# A helical minibinder against orotate phosphoribosyltransferase

The starting design was a 92-residue minibinder whose second and third helices lay against a mostly helical face of the target, orotate phosphoribosyltransferase. Every structure and binding outcome described here was computed rather than measured.

Target sequence: MMDAEILERINRGIILRTGAYLTNDHFVLSSGRHAQEYVEKALATTEPAFTEGLGDVIAKHFAEEPIDLVLTTGYGASLLGHCVARAHPLRPRFIYAGKQRDESGVSYVALPRGFRQYFVGNPKVLIVEDIVTTGETVKELIKLVNSLGGTVVGIGTLWRRIRKVNFTFPFFTLVDREFPTYAPKNCPMCRRGIPINQEFLPEPGPQKSHRMKTGTN

Starting design: GKEYSKEELMAQLRDIEAKTKELKKDPEPPDLEVLELTQQFEATEKRVMAHFKKTSPEESYKLRKLYAKVATLFFKFVLMVAYNIYMRAAAQ

Predicted structure:
Amino acid sequence: MMDAEILERINRGIILRTGAYLTNDHFVLSSGRHAQEYVEKALATTEPAFTEGLGDVIAKHFAEEPIDLVLTTGYGASLLGHCVARAHPLRPRFIYAGKQRDESGVSYVALPRGFRQYFVGNPKVLIVEDIVTTGETVKELIKLVNSLGGTVVGIGTLWRRIRKVNFTFPFFTLVDREFPTYAPKNCPMCRRGIPINQEFLPEPGPQKSHRMKTGTN
Amino acid sequence: GKEYSKEELMAQLRDIEAKTKELKKDPEPPDLEVLELTQQFEATEKRVMAHFKKTSPEESYKLRKLYAKVATLFFKFVLMVAYNIYMRAAAQ
Repeated sequence: MMDAEILERINRGIILRTGAYLTNDHFVLSSGRHAQEYVEKALATTEPAFTEGLGDVIAKHFAEEPIDLVLTTGYGASLLGHCVARAHPLRPRFIYAGKQRDESGVSYVALPRGFRQYFVGNPKVLIVEDIVTTGETVKELIKLVNSLGGTVVGIGTLWRRIRKVNFTFPFFTLVDREFPTYAPKNCPMCRRGIPINQEFLPEPGPQKSHRMKTGTN
Repeated sequence: GKEYSKEELMAQLRDIEAKTKELKKDPEPPDLEVLELTQQFEATEKRVMAHFKKTSPEESYKLRKLYAKVATLFFKFVLMVAYNIYMRAAAQ
């Protein structure tokens, strides 16, 4: 009866306090689509108390899994993933992969030097992500783990933005919320003359060199 | 709106701390008490933030320390409550 109201109040209060979830404005997303809402992933992990608490929750969810490694990619996911590893009963090792692009512009993930050694002996790997949109980053991390002889035992995340995104592994998300987006020609904010928020404009497209790709909302 | 003294705000924070610690002892705290505590924290936090806008960090240091302690305790508690609610819903 009150469960849904309590959950909604807690989730909205937590997310709004970090400033990561913005509403009631006019945003252009990296896809080129427009929205009244926006998620800035970098802001989600700026408050240590929240990041620690989120880590505690994810660690509790997977507490009975024999986890050897927590694996992430990206700064926000790595802050959260370290908190998860720190809170898990087995104190698994925390590692991260870097995002890369091939000559065709296709994104992939690769380990920093020295991290391959932690895959000897078929380790059990928990993947942690801050915000799951298309699921492509998680798919690339799964491919990386498999290619190195590890076993993915689960995926833990703060937010699933696209509810139909699923995986064949145990999957946990604290927030499961999608918001409307519009093609520019059908944008109600454009028709009403609401100015585009200039602070969160998408970054320029990726270059062929070793540059980090920004996330998509 | 009513302005609150530093001492009044610290007392409000200590009340939230005590209630949070008591509710943490229950693996399934009563929903109404969790909701009421959440509303109490939200109201107190707004008052505290308004006070911070009017004072220097030196003037409000003890209040800032207490707020950080109590907010950390409260946020960790309600995140675990949210998890338990999520798990109950997923089991159905």

Binder helix 2 ran past target Met2, Ile6, Arg9 and Arg17, forming salt bridges to both arginines. Helix 3 covered nonpolar target residues, including Ile10, Ile14, Phe50 and Val57, and reached the target's charged Glu52, Asp56 and Lys60.

## The target's N-terminal helix and its surroundings

In trial 1, with the binder replacements glutamate 42 to glutamine and alanine 82 to isoleucine, predicted binding improved. Position 42 exchanged a salt bridge with target Arg9 for a hydrogen bond to the backbone of target Gly13. Ile82 settled against target Leu7, Ile10 and Asn11, which alanine had only grazed. The larger side chain plausibly filled spare room, although either replacement could have supplied the gain. Both were carried forward.

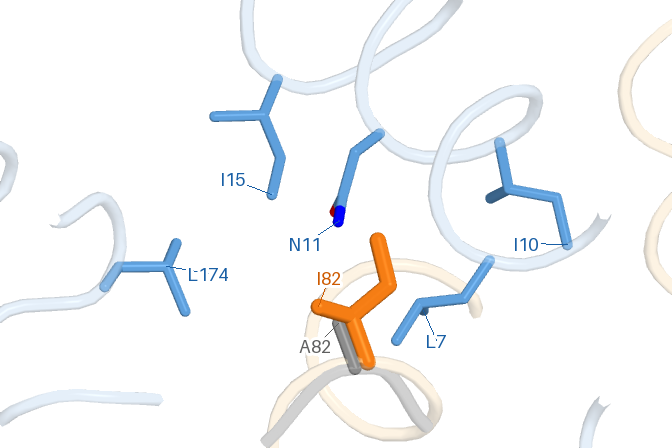
Alanine 82 to isoleucine beside target Leu7, Ile10 and Asn11, with the old side chain gray, the new one orange and target residues blue. These views use one predicted model apiece and draw its polar contacts as dashes; the text follows the consensus of the predictions, so the two can differ.

In trial 2, alanine 71 to glutamate with arginine 88 to proline appeared to compromise modelled binding severely. Where alanine had skimmed target Ala49, Glu71 formed a salt bridge with target Arg17 but also approached the negative charge of target Glu47. Neither residue at position 88 made a steady contact, though proline can disrupt a helix. Repulsion, backbone strain or both may have been responsible, and the pair was dropped.

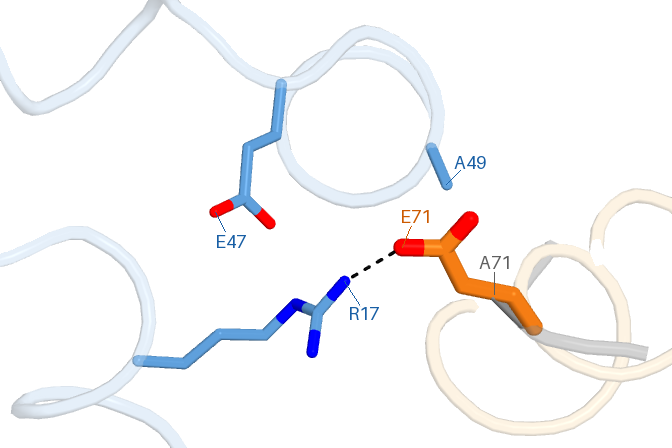
Alanine 71 to glutamate, with target Arg17, Glu47 and Ala49.

When trial 3 changed leucine 32 to isoleucine and tyrosine 86 to methionine, computed binding went up. Ile32 touched target Ile6 more lightly than leucine had, while position 86 moved from target Phe172 to Leu174. Flexible methionine may have fitted this nonpolar spot better than a rigid ring, but it was not tested alone. Both replacements were kept.

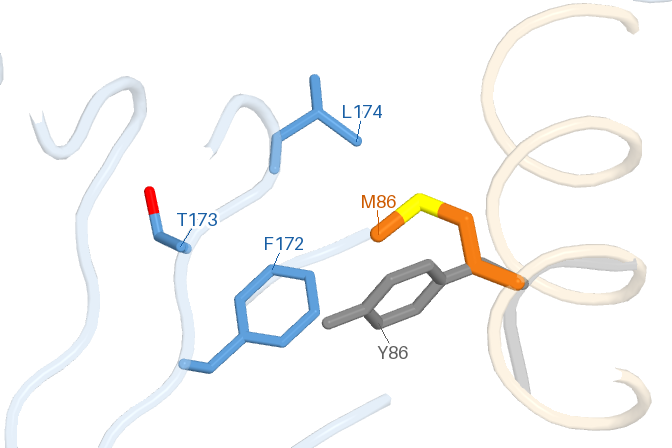
Tyrosine 86 to methionine, with target Phe172, Thr173 and Leu174.

## The surfaces around target Val57, Arg17 and Ile6

Introducing methionine 80 to arginine in trial 4 lowered the predicted affinity. Methionine had lain across target Asp56, Val57 and Lys60, whereas arginine only brushed Val57 and gained no salt bridge with Asp56. The lost packing probably explained the decline, and methionine stayed.

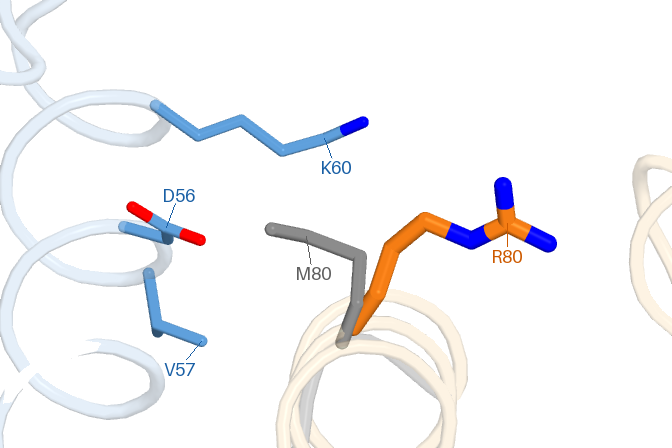
Methionine 80 to arginine, with target Asp56, Val57 and Lys60.

With glutamine 42 to leucine in trial 5, the modelled association seemed to improve. Leucine gave up the hydrogen bond to target Gly13 and instead rested against Gly13 and Arg17, while binder Thr38 gained contact with target Ile14. Glycine leaves a hollow on a helix and arginine has a nonpolar stem, so covering them may have been worth more than the hydrogen bond. Leu42 was retained.

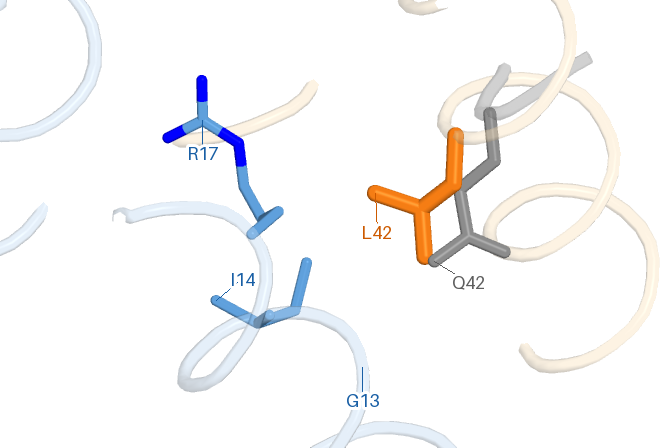
Glutamine 42 to leucine, with target Gly13, Ile14 and Arg17.

After isoleucine 32 to leucine in trial 6, the binder was predicted to hold the target about as tightly as the best design so far. This reversal restored closer packing against target Ile6 without benefit, suggesting that Met86 had mattered more in trial 3. Ile32 remained.

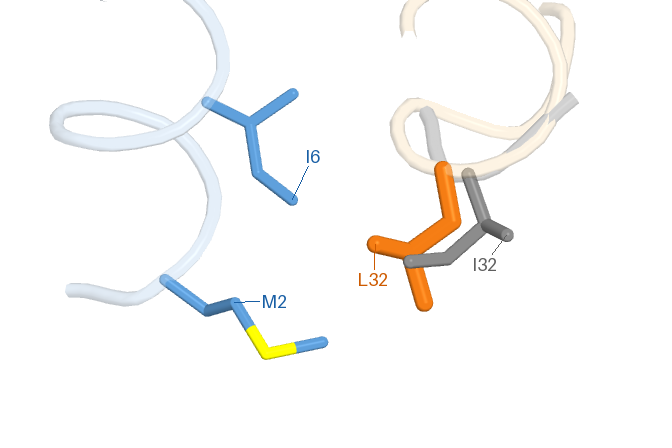
Isoleucine 32 to leucine, with target Met2 and Ile6.

In trial 7, with phenylalanine 75 to methionine and isoleucine 85 to alanine, predicted binding strengthened. Both positions kept their target partners: Ile14, Arg17, Ala49 and Phe50 for position 75, and Met2 and Leu7 for position 85. Elsewhere, binder Val34 reached target Met2, while binder Phe74 and Leu79 lost contact with target Ile14 and Leu54, respectively. These shifts did not readily explain the gain. Both replacements were carried forward.

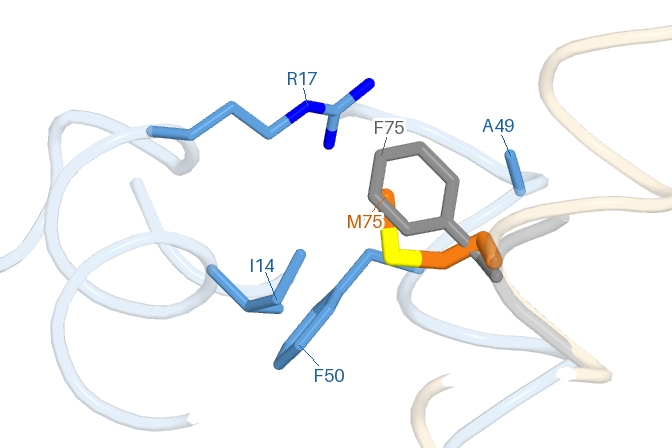
Phenylalanine 75 to methionine, with target Ile14, Arg17, Ala49 and Phe50.

In trial 8, glutamate 28 to leucine with valine 78 to isoleucine appeared neutral for computed binding. Position 28, in a binder loop, lost its faint contact with target Met1. Ile78 kept valine's contact with target Ile14 and extended to Ile10. The added nonpolar contact brought no net advantage in this pairing, and neither replacement was kept.

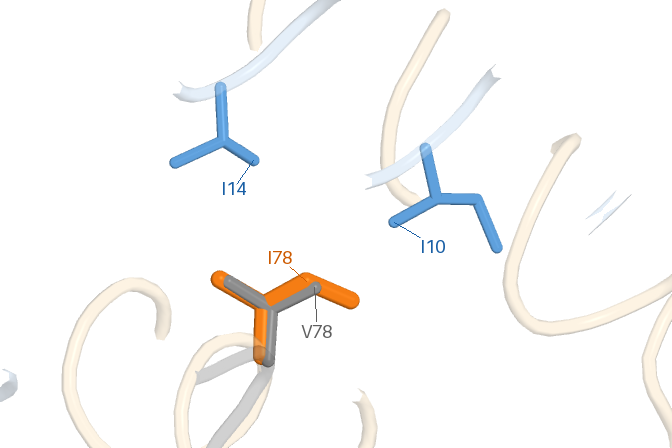
Valine 78 to isoleucine, with target Ile10 and Ile14.

## The target helix from Ala49 to His61

When trial 9 changed glutamine 39 to histidine and leucine 79 to glutamate, predicted binding fell sharply. The variant could not be placed reliably on the target, so its contacts were unknown. Gln39 had only grazed target Arg9, but Leu79 had sat against target Phe50 and Gly53, where burying a charge would probably be costly. That made position 79 the likelier cause, and both replacements were discarded.

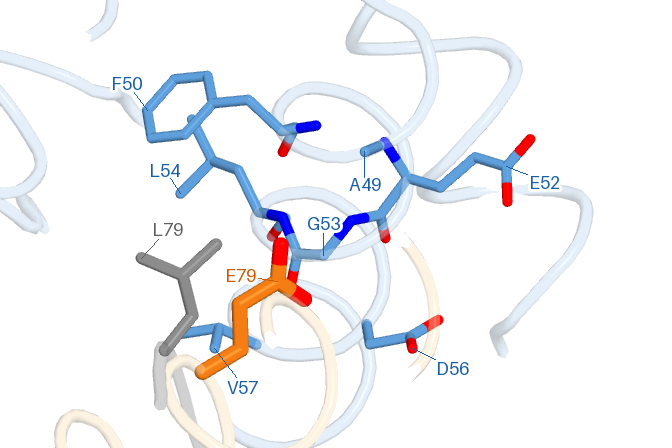
Leucine 79 to glutamate, laid onto the earlier design's pose, with target Phe50, Gly53, Leu54 and Val57.

Introducing lysine 76 to threonine in trial 10 greatly lowered the expected affinity. Lysine had formed salt bridges with target Glu52 and Asp56. Threonine hydrogen-bonded to Asp56 instead, as binder Thr72 now did to Glu52, and binder Met80 lost its contact with Asp56. Neutral hydrogen bonds apparently could not stand in for a long, positive side chain at this acidic patch, so Lys76 stayed.

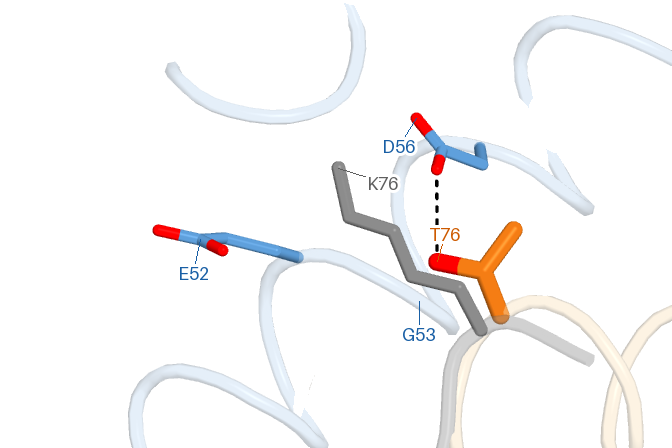
Lysine 76 to threonine, with target Glu52, Gly53 and Asp56.

With tyrosine 67 to arginine and tyrosine 83 to phenylalanine in trial 11, the modelled association seemed to deteriorate. Tyr67 had scarcely reached target Arg17 and Glu47, whereas arginine paired with the glutamate but brought positive charge near Arg17. Phe83 preserved the ring's packing against target Val57, Lys60, His61 and Phe172, but lacked the hydroxyl that had hydrogen-bonded to His61. Either change could have hurt, and neither was kept.

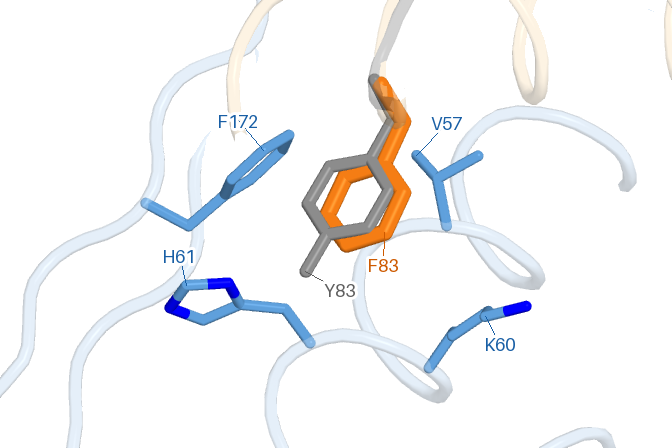
Tyrosine 83 to phenylalanine, with target Val57, Lys60, His61 and Phe172.

After isoleucine 32 to valine and leucine 79 to tyrosine in trial 12, the binder was predicted to hold on far more loosely than the best design so far. Valine weakened the contact with target Ile6. Tyr79 kept target Phe50 and Gly53 and added Ile14, Leu54 and Leu174, while binder Met75 lost target Arg17. Despite its wider reach, the bulky ring may have crowded the site or buried its hydroxyl unfavorably. The pair was dropped.

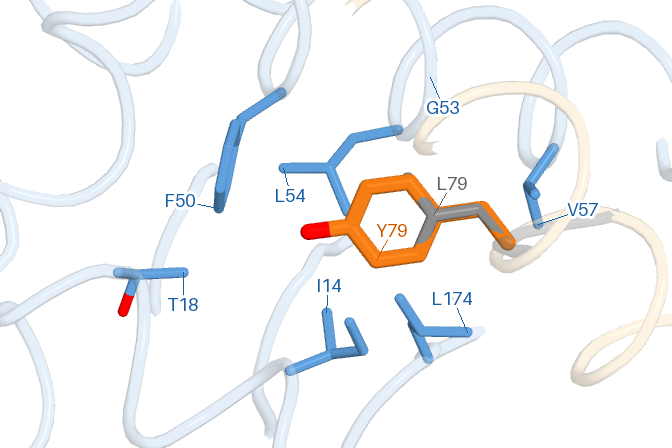
Leucine 79 to tyrosine, with target Ile14, Phe50, Gly53, Leu54 and Leu174.

In trial 13, leucine 79 to asparagine alone appeared to compromise predicted binding severely. Asparagine still met target Gly53 but no longer Phe50, and binder Lys76 lost its packing against target Glu52. Because asparagine is close to leucine in size, the result pointed to a need for nonpolar character here. Leu79 remained.

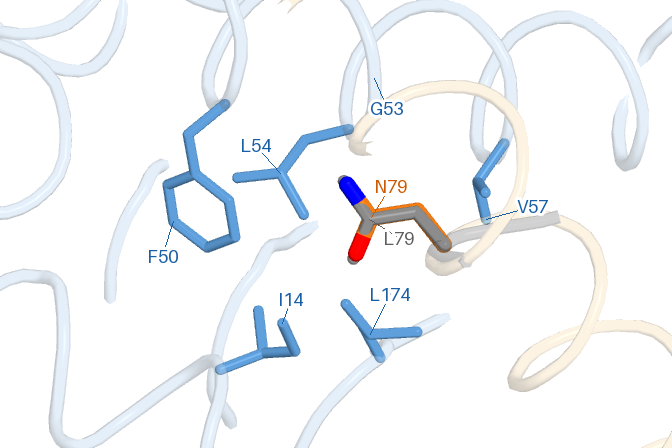
Leucine 79 to asparagine, with target Phe50, Gly53 and Leu54.

## The target's N-terminus and the patch around Gly53

When trial 14 changed arginine 88 to methionine, computed binding stayed about level. Both side chains lay against target Met1, although binder Val34 lost contact with target Met2. The charge at this edge of the interface therefore seemed unimportant, and Arg88 was left in place.

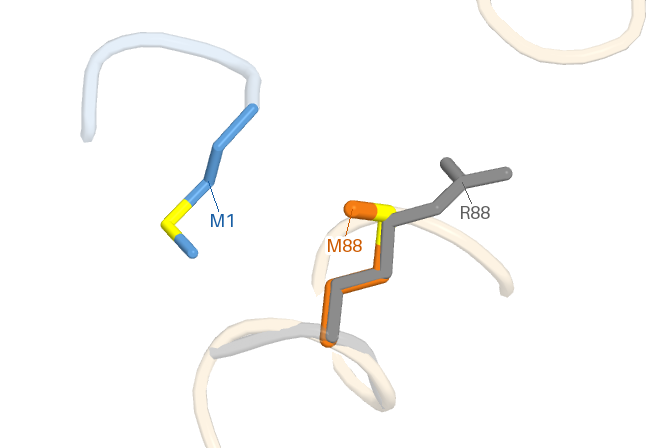
Arginine 88 to methionine, with target Met1.

Introducing aspartate 31 to tryptophan and leucine 79 to isoleucine in trial 15 lowered the predicted affinity. Trp31 lay against target Asp3 and Ile6, but lost aspartate's contact with Met2 and its hydrogen bond to the Asp3 backbone. Ile79 kept target Phe50 and Gly53 and added Val57. Binder Asn84 gained a hydrogen bond to target Lys60, while other packing against target Met2 and Asp56 was lost. The missing backbone bond or isoleucine's different branching might have been responsible, and neither replacement was kept.

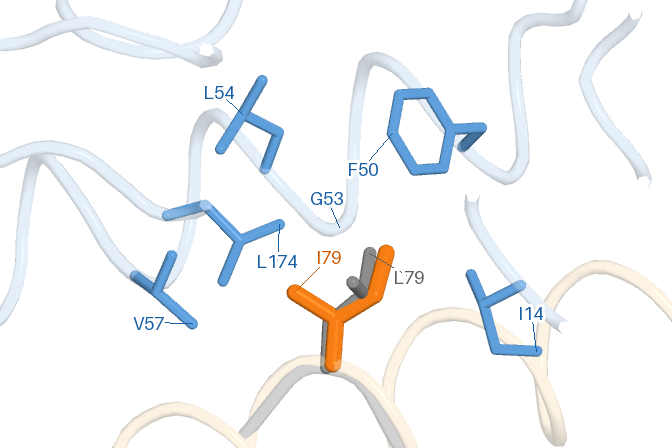
Leucine 79 to isoleucine, with target Phe50, Gly53 and Val57.

## The interface as a whole

The best design overall came from trial 7 and was predicted to bind far better than the start. It differed from the start by Ile32, Leu42, Met75, Ile82, Ala85 and Met86.

Final design: GKEYSKEELMAQLRDIEAKTKELKKDPEPPDIEVLELTQQFLATEKRVMAHFKKTSPEESYKLRKLYAKVATLFMKFVLMVIYNAMMRAAAQ

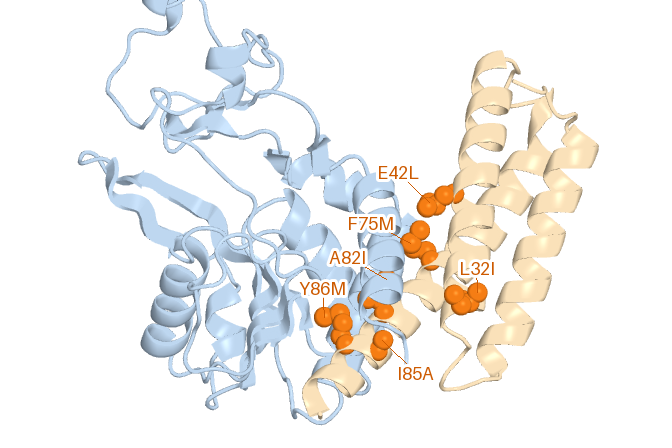
The final complex, with the target pale blue, the binder pale orange and the side chains that differ from the start as orange spheres.

The predictions favored a binder anchored by helix 3. Single replacements supported nonpolar Leu79 against target Phe50 and Gly53, positive Lys76 beside target Glu52 and Asp56, and Met80 across target Val57 and its neighbors. On helix 2, they supported nonpolar Leu42 over target Gly13 and Arg17.

Paired replacements gave less certain support to Ile82, flexible methionines at 75 and 86, small Ala85, and the hydrogen bonds of binder Asp31 and Tyr83. Binder position 32 accepted leucine or isoleucine, and position 88 arginine or methionine. The predictions argued against a polar residue at 79, threonine at 76 and arginine at 80. More tentatively, they disfavored a charged or bulky residue at 79, proline in helix 3, and new charges near target Arg17 and Glu47, where pairing with one meant approaching the like charge of the other.